Mutating a nanobody against the protease Prp

The target is the ribosomal processing cysteine protease Prp from Sediminispirochaeta, or possibly one domain of it: MVTVVVSLDEAGIVREMTAEGHALGFAKGENPVCAAVTVLVRTYLRWIEIGGIESVEGEAPKSGVLYASVGKPCRERESLFQGASQFLLTGLSDLHETFPRQCSLRVKRFKE

The starting nanobody, numbered sequentially along its chain, is: EVQLVESGGGLVQAGGSLRLSCVASGITISSNYMAWYRQPPGNERDWVATIFRKLTEEADSVKGRFTVSRDNAKNTLYLQMNSLEPEDTATYYCWDSTNKIWGQGTLVTVSS

Computed backbone of the complex, before any changes:
């Protein structure tokens, strides 16, 4: 089981994310749900770096654990990051709905 | 013309229940990041509950008593409020974070 927790601010922008379980660590490549979650999360984090957010903090995962913290984008990029956040959540939500025993998703309010 | 219209507010005795509705027109809210906020008299607007697809979170002060839900066929967001307390007295607002639209609010008064 992969457990993903995403924290959103008032604008609907992803500000924190944790992922735990076999999907993100040293999991077997036989689990397509784990691979899909990994690709979504890693692609989003790399896209954020290209998109110019200066305060992305992530800690190296310990065997199947990932944590990322994303700073608030500047006003000019807010709509872009709202769209990217919705894209990520759509993919994660689809995996959770399709494979509920393999992907657990929680959406929380980000605390400043 | 895009708007959110809340209804269902009124005067209720402590311990009672109300169901608030937020009907969207001019937009579809089925996949939007939506929330309920409330503004007690003379105070700032406080977050109450959030919904994204089927995922919900309620504020600690209302958890177990309030439930947010959505009926996509009716393009309507709901807030079921049970075990109401005088401290729940406020104007309740529907918020669409995706489109950045507030409703006009509906007043809930809980008498002791």
């Amino acid at each position: 089981m992969v457990t993903v927790v995403v924290s959103l601010d008032e604008a609907g922008i992803v500000r924190e994310m944790t992922a735990e379980g076999h999907a993100l660590g040293f999991a077997k490549g036989e689990n397509p749900v784990c691979a899909a979650v990994t690709v979504l999360v890693r692609t989003y984090l790399r896209w954020i770096e290209i998109g110019g957010i200066e305060s992305v903090e992530g800690e190296a995962p310990k065997s199947g654990v990932l944590y990322a913290s994303v700073g608030k984008p500047c006003r000019e990029r807010e709509s872009l990051f709202q769209g990217a956040s919705q894209f990520l959540l759509t993919g994660l939500s689809d995996l959770h709905e399709t494979f509920p025993r393999q992907c657990s998703l929680r959406v929380k309010r980000f605390k400043e | 013309e895009v708007q959110l219209v809340e209804s269902g507010g009124g005067l209720v005795q402590a311990g009672g229940s109300l169901r608030l509705s937020c009907v969207a027109s001019g937009i579809t809210i089925s996949s939007n990041y939506m929330a309920w906020y409330r503004q007690p008299p003379g105070n700032e607007r406080d977050w109450v509950a959030t919904i994204f697809r089927k995922l919900t979170e309620e504020a600690d002060s209302v958890k177990g008593r309030f439930t947010v839900s959505r009926d996509n066929a009716k393009n309507t967001l709901y807030l079921q409020m049970n075990s109401l307390e005088p401290e729940d007295t406020a104007t309740y607002y529907c918020w669409d974070s995706t489109n950045k639209i507030w409703g006009q609010g509906t007043l809930v008064t809980v008498s002791s």

All structures and changes in binding described here are computed, and none has been measured.

What does Phe52Thr, in the nanobody's CDR2, do? Predicted affinity decreases sharply. Phe52 rests against Leu89 and Ser93 on a target helix, and with threonine the model cannot place the nanobody reliably. A small polar side chain probably cannot cover the leucine as a broad ring does. The starting design stays.

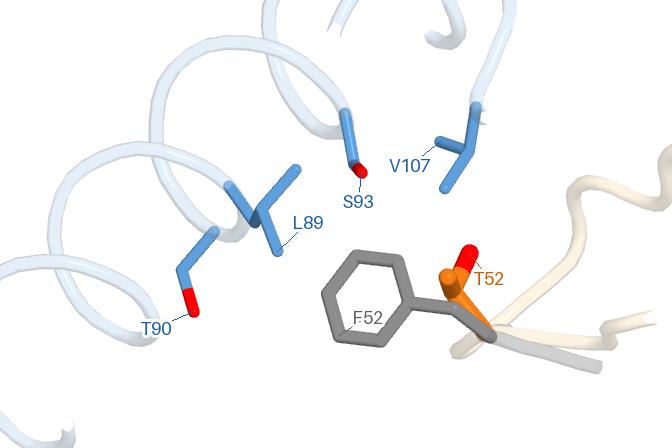
Phe52Thr near target Leu89, Ser93 and Val107, with the old side chain gray, the new one orange and the target's residues blue. Dashes in these pictures mark polar contacts in a single prediction; the description keeps to bonds found in a majority of the models.

How does Phe52Glu+Leu55Ile fare? It scores far below the starting design and is dropped. The binder's Phe52 lies on target Leu89 and Ser93, and its Leu55 on the strand residues Leu105 and Val107, but the variant has no dependable binding mode. A charge beside a leucine is a plausible cause, although the trial cannot separate the two mutations.

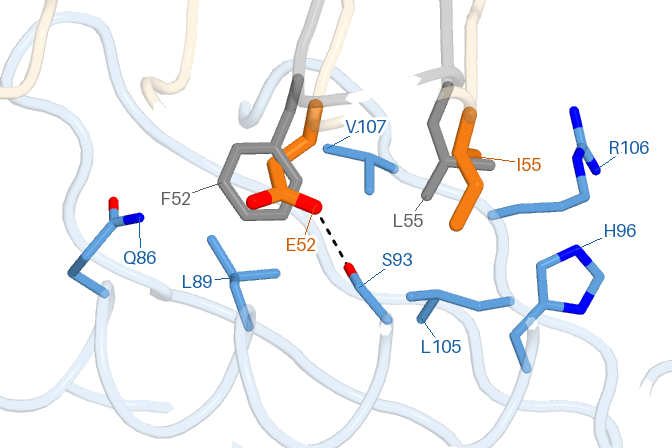
Phe52Glu+Leu55Ile beside target Leu89, Ser93, Leu105 and Val107.

And Phe52Tyr+Arg53Thr? This pair is expected to hurt badly, and the model settles on no clear arrangement. The binder's Arg53 presses against and hydrogen bonds to target Ser93, and forms salt bridges with Asp94 and Glu97. Threonine has neither the reach nor the charge for those bridges. Tyrosine keeps the ring at 52 but adds a hydroxyl, so either change could be responsible, and neither is kept.

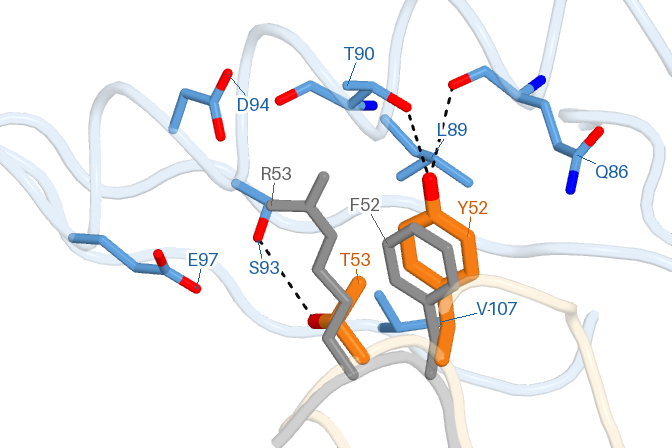
Phe52Tyr+Arg53Thr with target Leu89, Ser93, Asp94 and Glu97.

What happens with Trp95Asn, in CDR3? The variant is less likely to bind, by the model, and is set aside. The tryptophan only grazes target Glu10, yet its replacement leaves the docking uncertain. So faint a contact does not explain the result; the large ring may help support the nanobody's own loop.

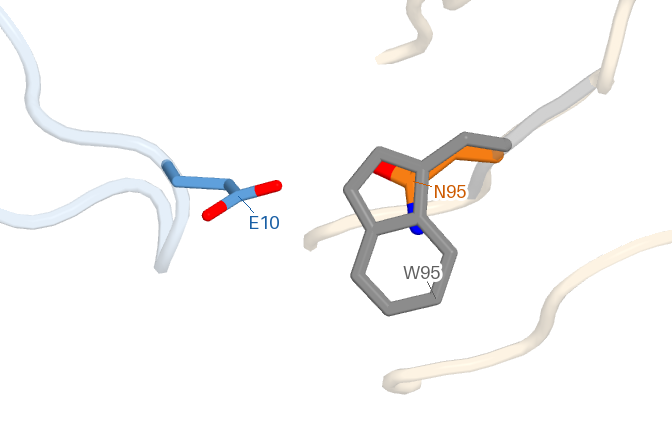
Trp95Asn next to target Glu10.

What comes of Leu55Tyr, in CDR2? It is predicted to boost binding, and the variant becomes the best design so far. Leucine lies against target Leu105 and Val107. Tyrosine preserves both contacts and also reaches His96 on the helix, touching it and forming a hydrogen bond. A ring with a polar tip seems to suit this junction of nonpolar strand and polar helix residues, even though the binder's Arg53 loses its salt bridge to target Glu97.

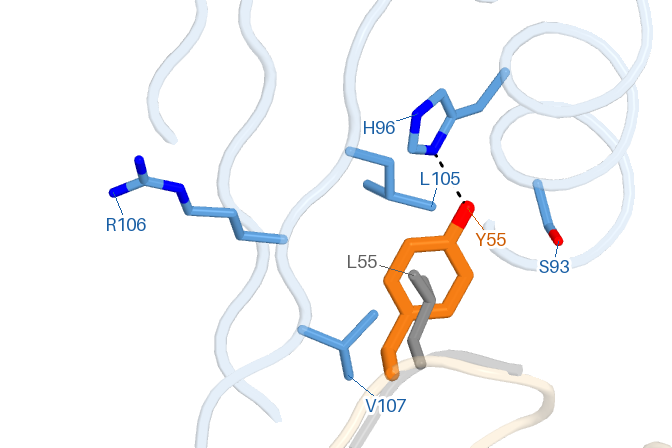
Leu55Tyr among target His96, Leu105 and Val107.

How does Ser97Ala+Thr98Ala, in CDR3, compare? It scores about level with the best design so far and is not adopted. The binder's Ser97 hydrogen bonds to the target backbone at loop residues Ala11 and Gly12. Alanine instead nestles against Ala11 and uses its own backbone to bond with target Gln82. Position 98 shifts from brushing target Gln86 to brushing Gln82, while the binder's Lys100 loses a hydrogen bond to Gln82. The gains and losses may simply cancel.

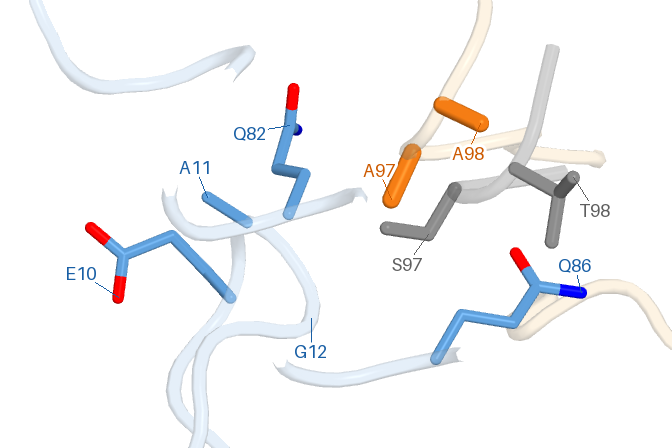
Ser97Ala+Thr98Ala near target Ala11, Gly12, Gln82 and Gln86.

What is the effect of Tyr55Phe+Thr98Ser? The pair is predicted to diminish binding greatly and is discarded. Phenylalanine still sits against target His96, Leu105 and Val107, but without a hydroxyl it cannot hydrogen bond to His96. Ser98 turns a faint contact with target Gln86 into a hydrogen bond. The missing hydroxyl is the likelier culprit, though the trial does not isolate it.

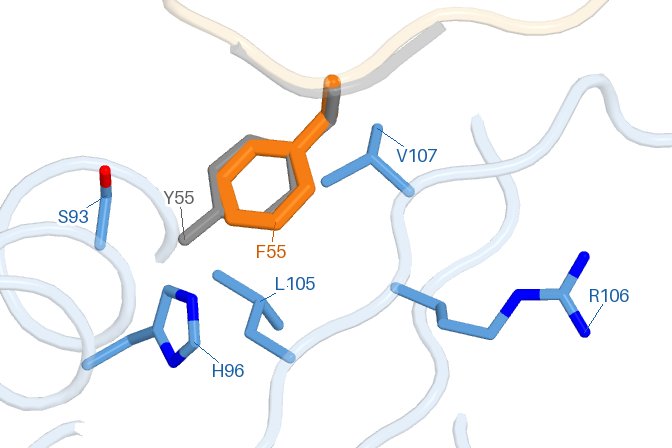
Tyr55Phe beside target His96, Leu105 and Val107.

What about Ser97Tyr? It scores below the best design so far, so serine remains. The ring spreads over target Glu10, Ala11 and Gly12, replacing the serine's hydrogen bonds to that loop's backbone. Those bonds also vanish in the alanine variant with no net cost, which suggests that the trouble here is bulk against the loop.

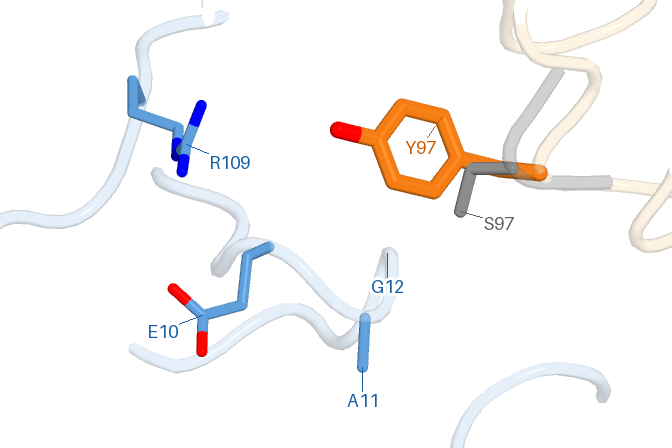
Ser97Tyr against target Glu10, Ala11 and Gly12.

How does Tyr33His+Arg53Gln turn out? Predicted affinity decreases steeply, and both mutations are rejected. Tyr33, in CDR1, covers target Leu8 and Gly12, while the binder's Arg53 engages target Ser93 and Asp94. The variant yields no trustworthy complex to inspect. Histidine offers a smaller, more polar ring and glutamine lacks a charge, so either site could suffer.

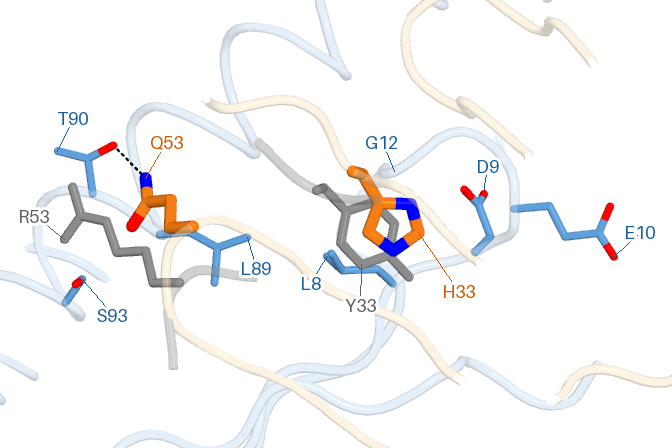
Tyr33His+Arg53Gln with target Leu8, Gly12, Leu89 and Ser93.

What does Arg53Gln do alone? It is expected to hurt a great deal and is not kept. Glutamine retains the hydrogen bond to target Ser93, but loses the close packing there and the salt bridge to Asp94. Farther away, the binder's Asp60 loses its salt bridge to target Lys111. A hydrogen bond alone appears insufficient beside this acidic stretch of helix, and this mutation could account for the previous trial's drop by itself.

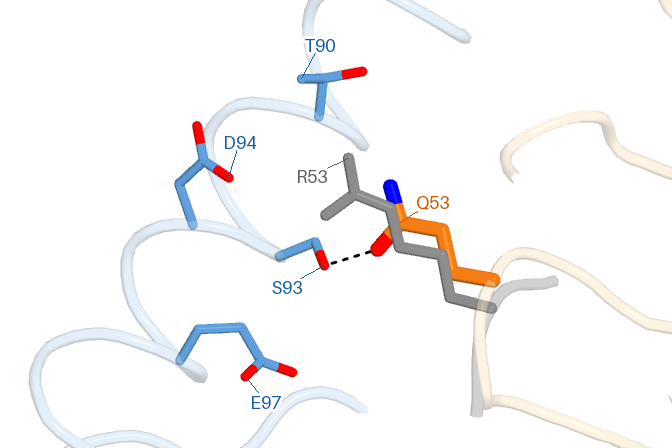
Arg53Gln near target Ser93, Asp94 and Glu97.

And Tyr33Lys, in CDR1? By the model, this variant is far less likely to bind, and tyrosine stays. The ring's contacts with target Leu8 and Gly12 give way to an unresolved binding mode. A flexible, charged chain is probably a poor substitute for a flat surface over a leucine and a glycine.

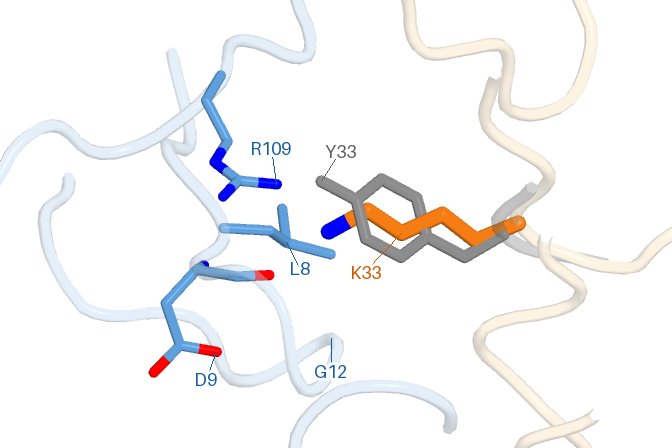
Tyr33Lys laid onto the earlier design's pose, near target Leu8 and Gly12.

Where does Arg53Lys leave the design? Predicted affinity is essentially unchanged, and arginine is retained. Lysine reproduces the hydrogen bond and packing at target Ser93 and the salt bridge to Asp94, and adds a bridge to Glu97. The binder's Tyr55 also comes against target Ser93. Set beside glutamine, this suggests that position 53 needs a long, positively charged side chain, with either basic residue serving.

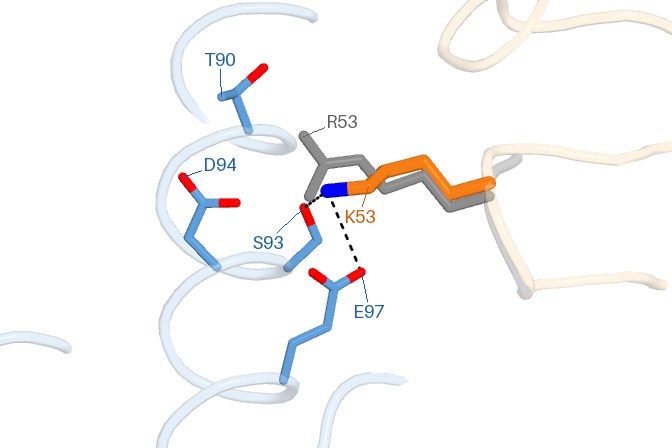
Arg53Lys facing target Ser93, Asp94 and Glu97.

What follows from Glu57Asp+Ser97Ala? The pair scores above the best design so far, and both mutations are carried forward. In CDR2, Asp57 does what glutamate did, lying against target Lys108 and hydrogen bonding to the backbone of Arg109. Ala97 exchanges hydrogen bonds to the target's loop for nonpolar contact with Ala11. The binder's Arg53 gains contact with target Thr90, and its Lys100 loses the hydrogen bond to target Gln82. The shorter acid may hold the strand more snugly, but the contacts give no clear explanation, and neither mutation is tested alone.

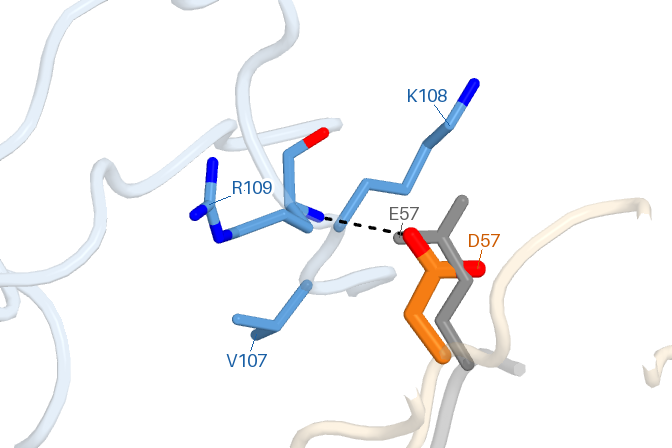
Glu57Asp alongside target Val107, Lys108 and Arg109.

How does Tyr55His fare? It is expected neither to help nor to hurt, so tyrosine stays. Histidine keeps the contacts with target His96, Leu105 and Val107, and trades the hydrogen bond to His96 for bonds to Ser93 and the Leu105 backbone. The binder's Tyr37 picks up target Glu10, while its Phe52 and Arg53 lose touch with target Val107 and Thr90, respectively. Position 55 seems to favor a ring that can hydrogen bond, with some freedom in the partner.

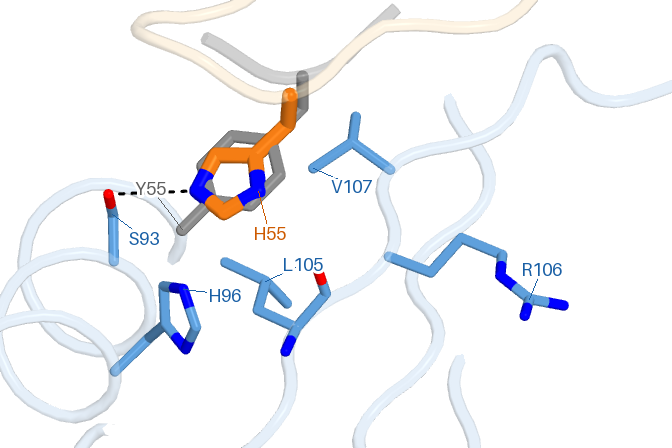
Tyr55His among target Ser93, His96, Leu105 and Val107.

What does Phe52Trp bring? Predicted affinity increases, making this the best design so far. Phenylalanine at this stage touches target Leu89 and Val107. Tryptophan keeps both, extends onto Ser93 and hydrogen bonds to Gln86. The binder's Tyr55 gains a hydrogen bond to target Ser93, although its Arg53 loses contact with Thr90. The larger ring probably fills the space between helix and strand better, while its ring NH supplies a donor that phenylalanine lacks.

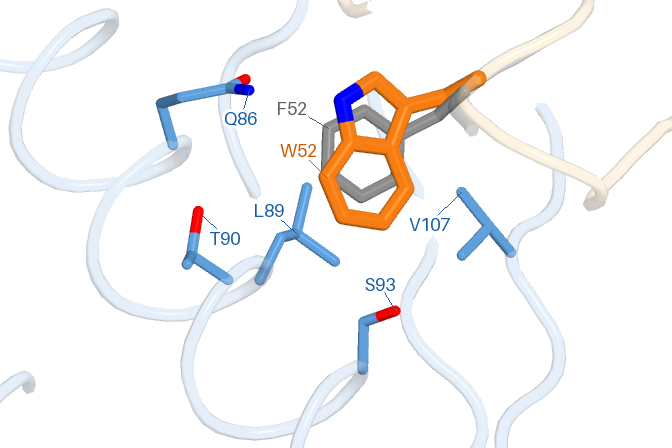
Phe52Trp with target Gln86, Leu89, Ser93 and Val107.

What happens with Thr50Tyr, in CDR2? It is predicted to diminish binding severely and is dropped. Threonine makes only glancing contact with target Arg109, and with tyrosine the model finds no convincing placement. The binder's framework residues Tyr37 and Trp47 already attend that arginine, so there may be no room for another ring.

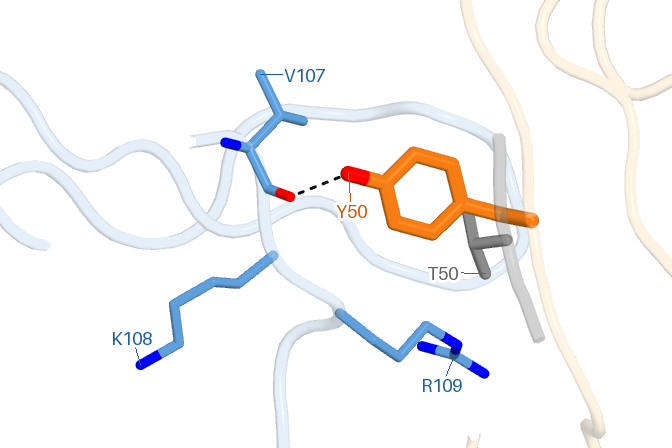
Thr50Tyr near target Val107, Lys108 and Arg109.

What is the result of Ser30Gly, in CDR1? It scores about the same as the best design so far and is not taken up. Neither serine nor glycine makes lasting contact with the target, which fits the flat result. The binder's Tyr33 gains contact with target Ala11 and its Arg53 with Thr90, without an evident benefit.

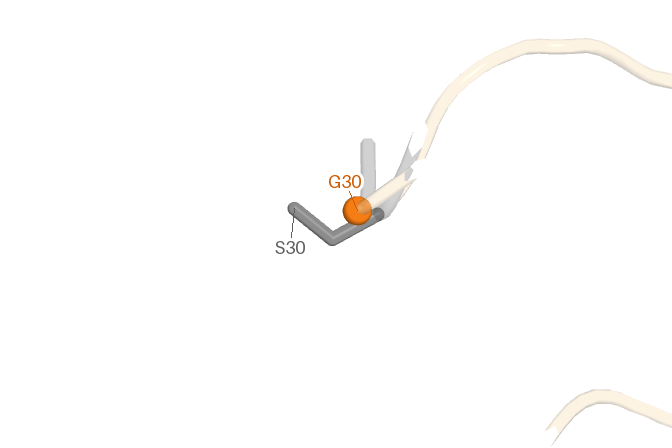
Ser30Gly, with no target residue close enough to be drawn.

How does Thr98Asn, in CDR3, compare? The variant is about as likely to bind, by the model, and threonine is kept. Thr98 has no persistent target contact here, whereas asparagine hydrogen bonds to target Gln86, as does the backbone of the binder's Ser31. Meanwhile the binder's Trp52 loses its own bond to Gln86, so the glutamine may just be changing partners.

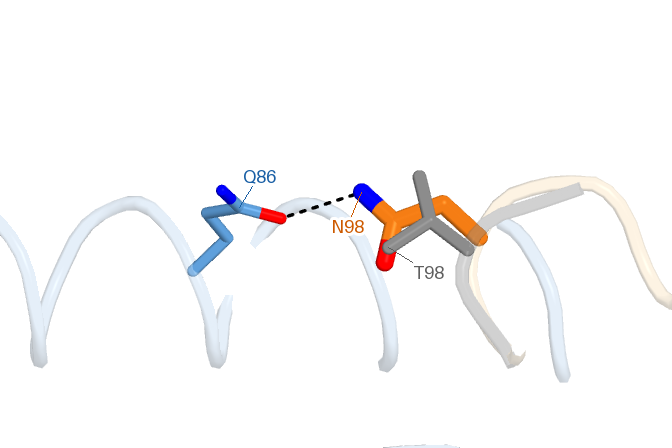
Thr98Asn next to target Gln86.

The best design overall carries Phe52Trp+Leu55Tyr+Glu57Asp+Ser97Ala. It scores far above the starting nanobody, and its interface is predicted with confidence.

Its sequence is: EVQLVESGGGLVQAGGSLRLSCVASGITISSNYMAWYRQPPGNERDWVATIWRKYTDEADSVKGRFTVSRDNAKNTLYLQMNSLEPEDTATYYCWDATNKIWGQGTLVTVSS

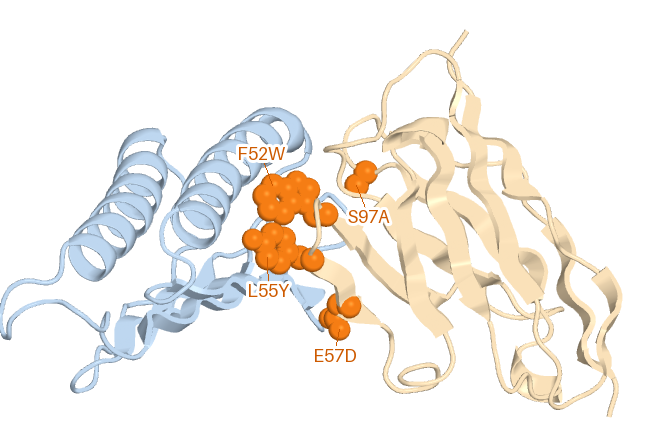
The whole final complex, with the target pale blue, the binder pale orange and the side chains that differ from the start as orange spheres.

What, then, does this target want from a binder? The predictions favor an interface centered on CDR2, spanning the target's helix and neighboring strand. Binder position 52 does best with tryptophan, covering target Leu89, Ser93 and Val107 and bonding to Gln86. Position 53 calls for arginine or lysine opposite target Asp94. Position 55 favors a ring that can hydrogen bond, tyrosine or histidine, against target His96, Leu105 and Val107.

Around this core, the predictions favor keeping the binder's Tyr33 over target Leu8 and Gly12, and its Trp95, which in the final model bonds to the backbone of target Glu10. Aspartate at 57, by target Lys108 and Arg109, and alanine at 97, by target Ala11, are supported as a pair. The binder's Tyr37 and Trp47 hold target Arg109, and its Asp60 and Lys100 form salt bridges with target Lys111 and Glu78, though no trial mutates these residues.

The predictions argue against a small polar residue at binder position 52, a neutral one at 53, lysine at 33, asparagine at 95 and a bulky ring at 50 or 97, and more tentatively against a ring with no polar group at 55. Extra contacts alone, such as those that follow mutations at 30 and 98, do not guarantee better predicted binding.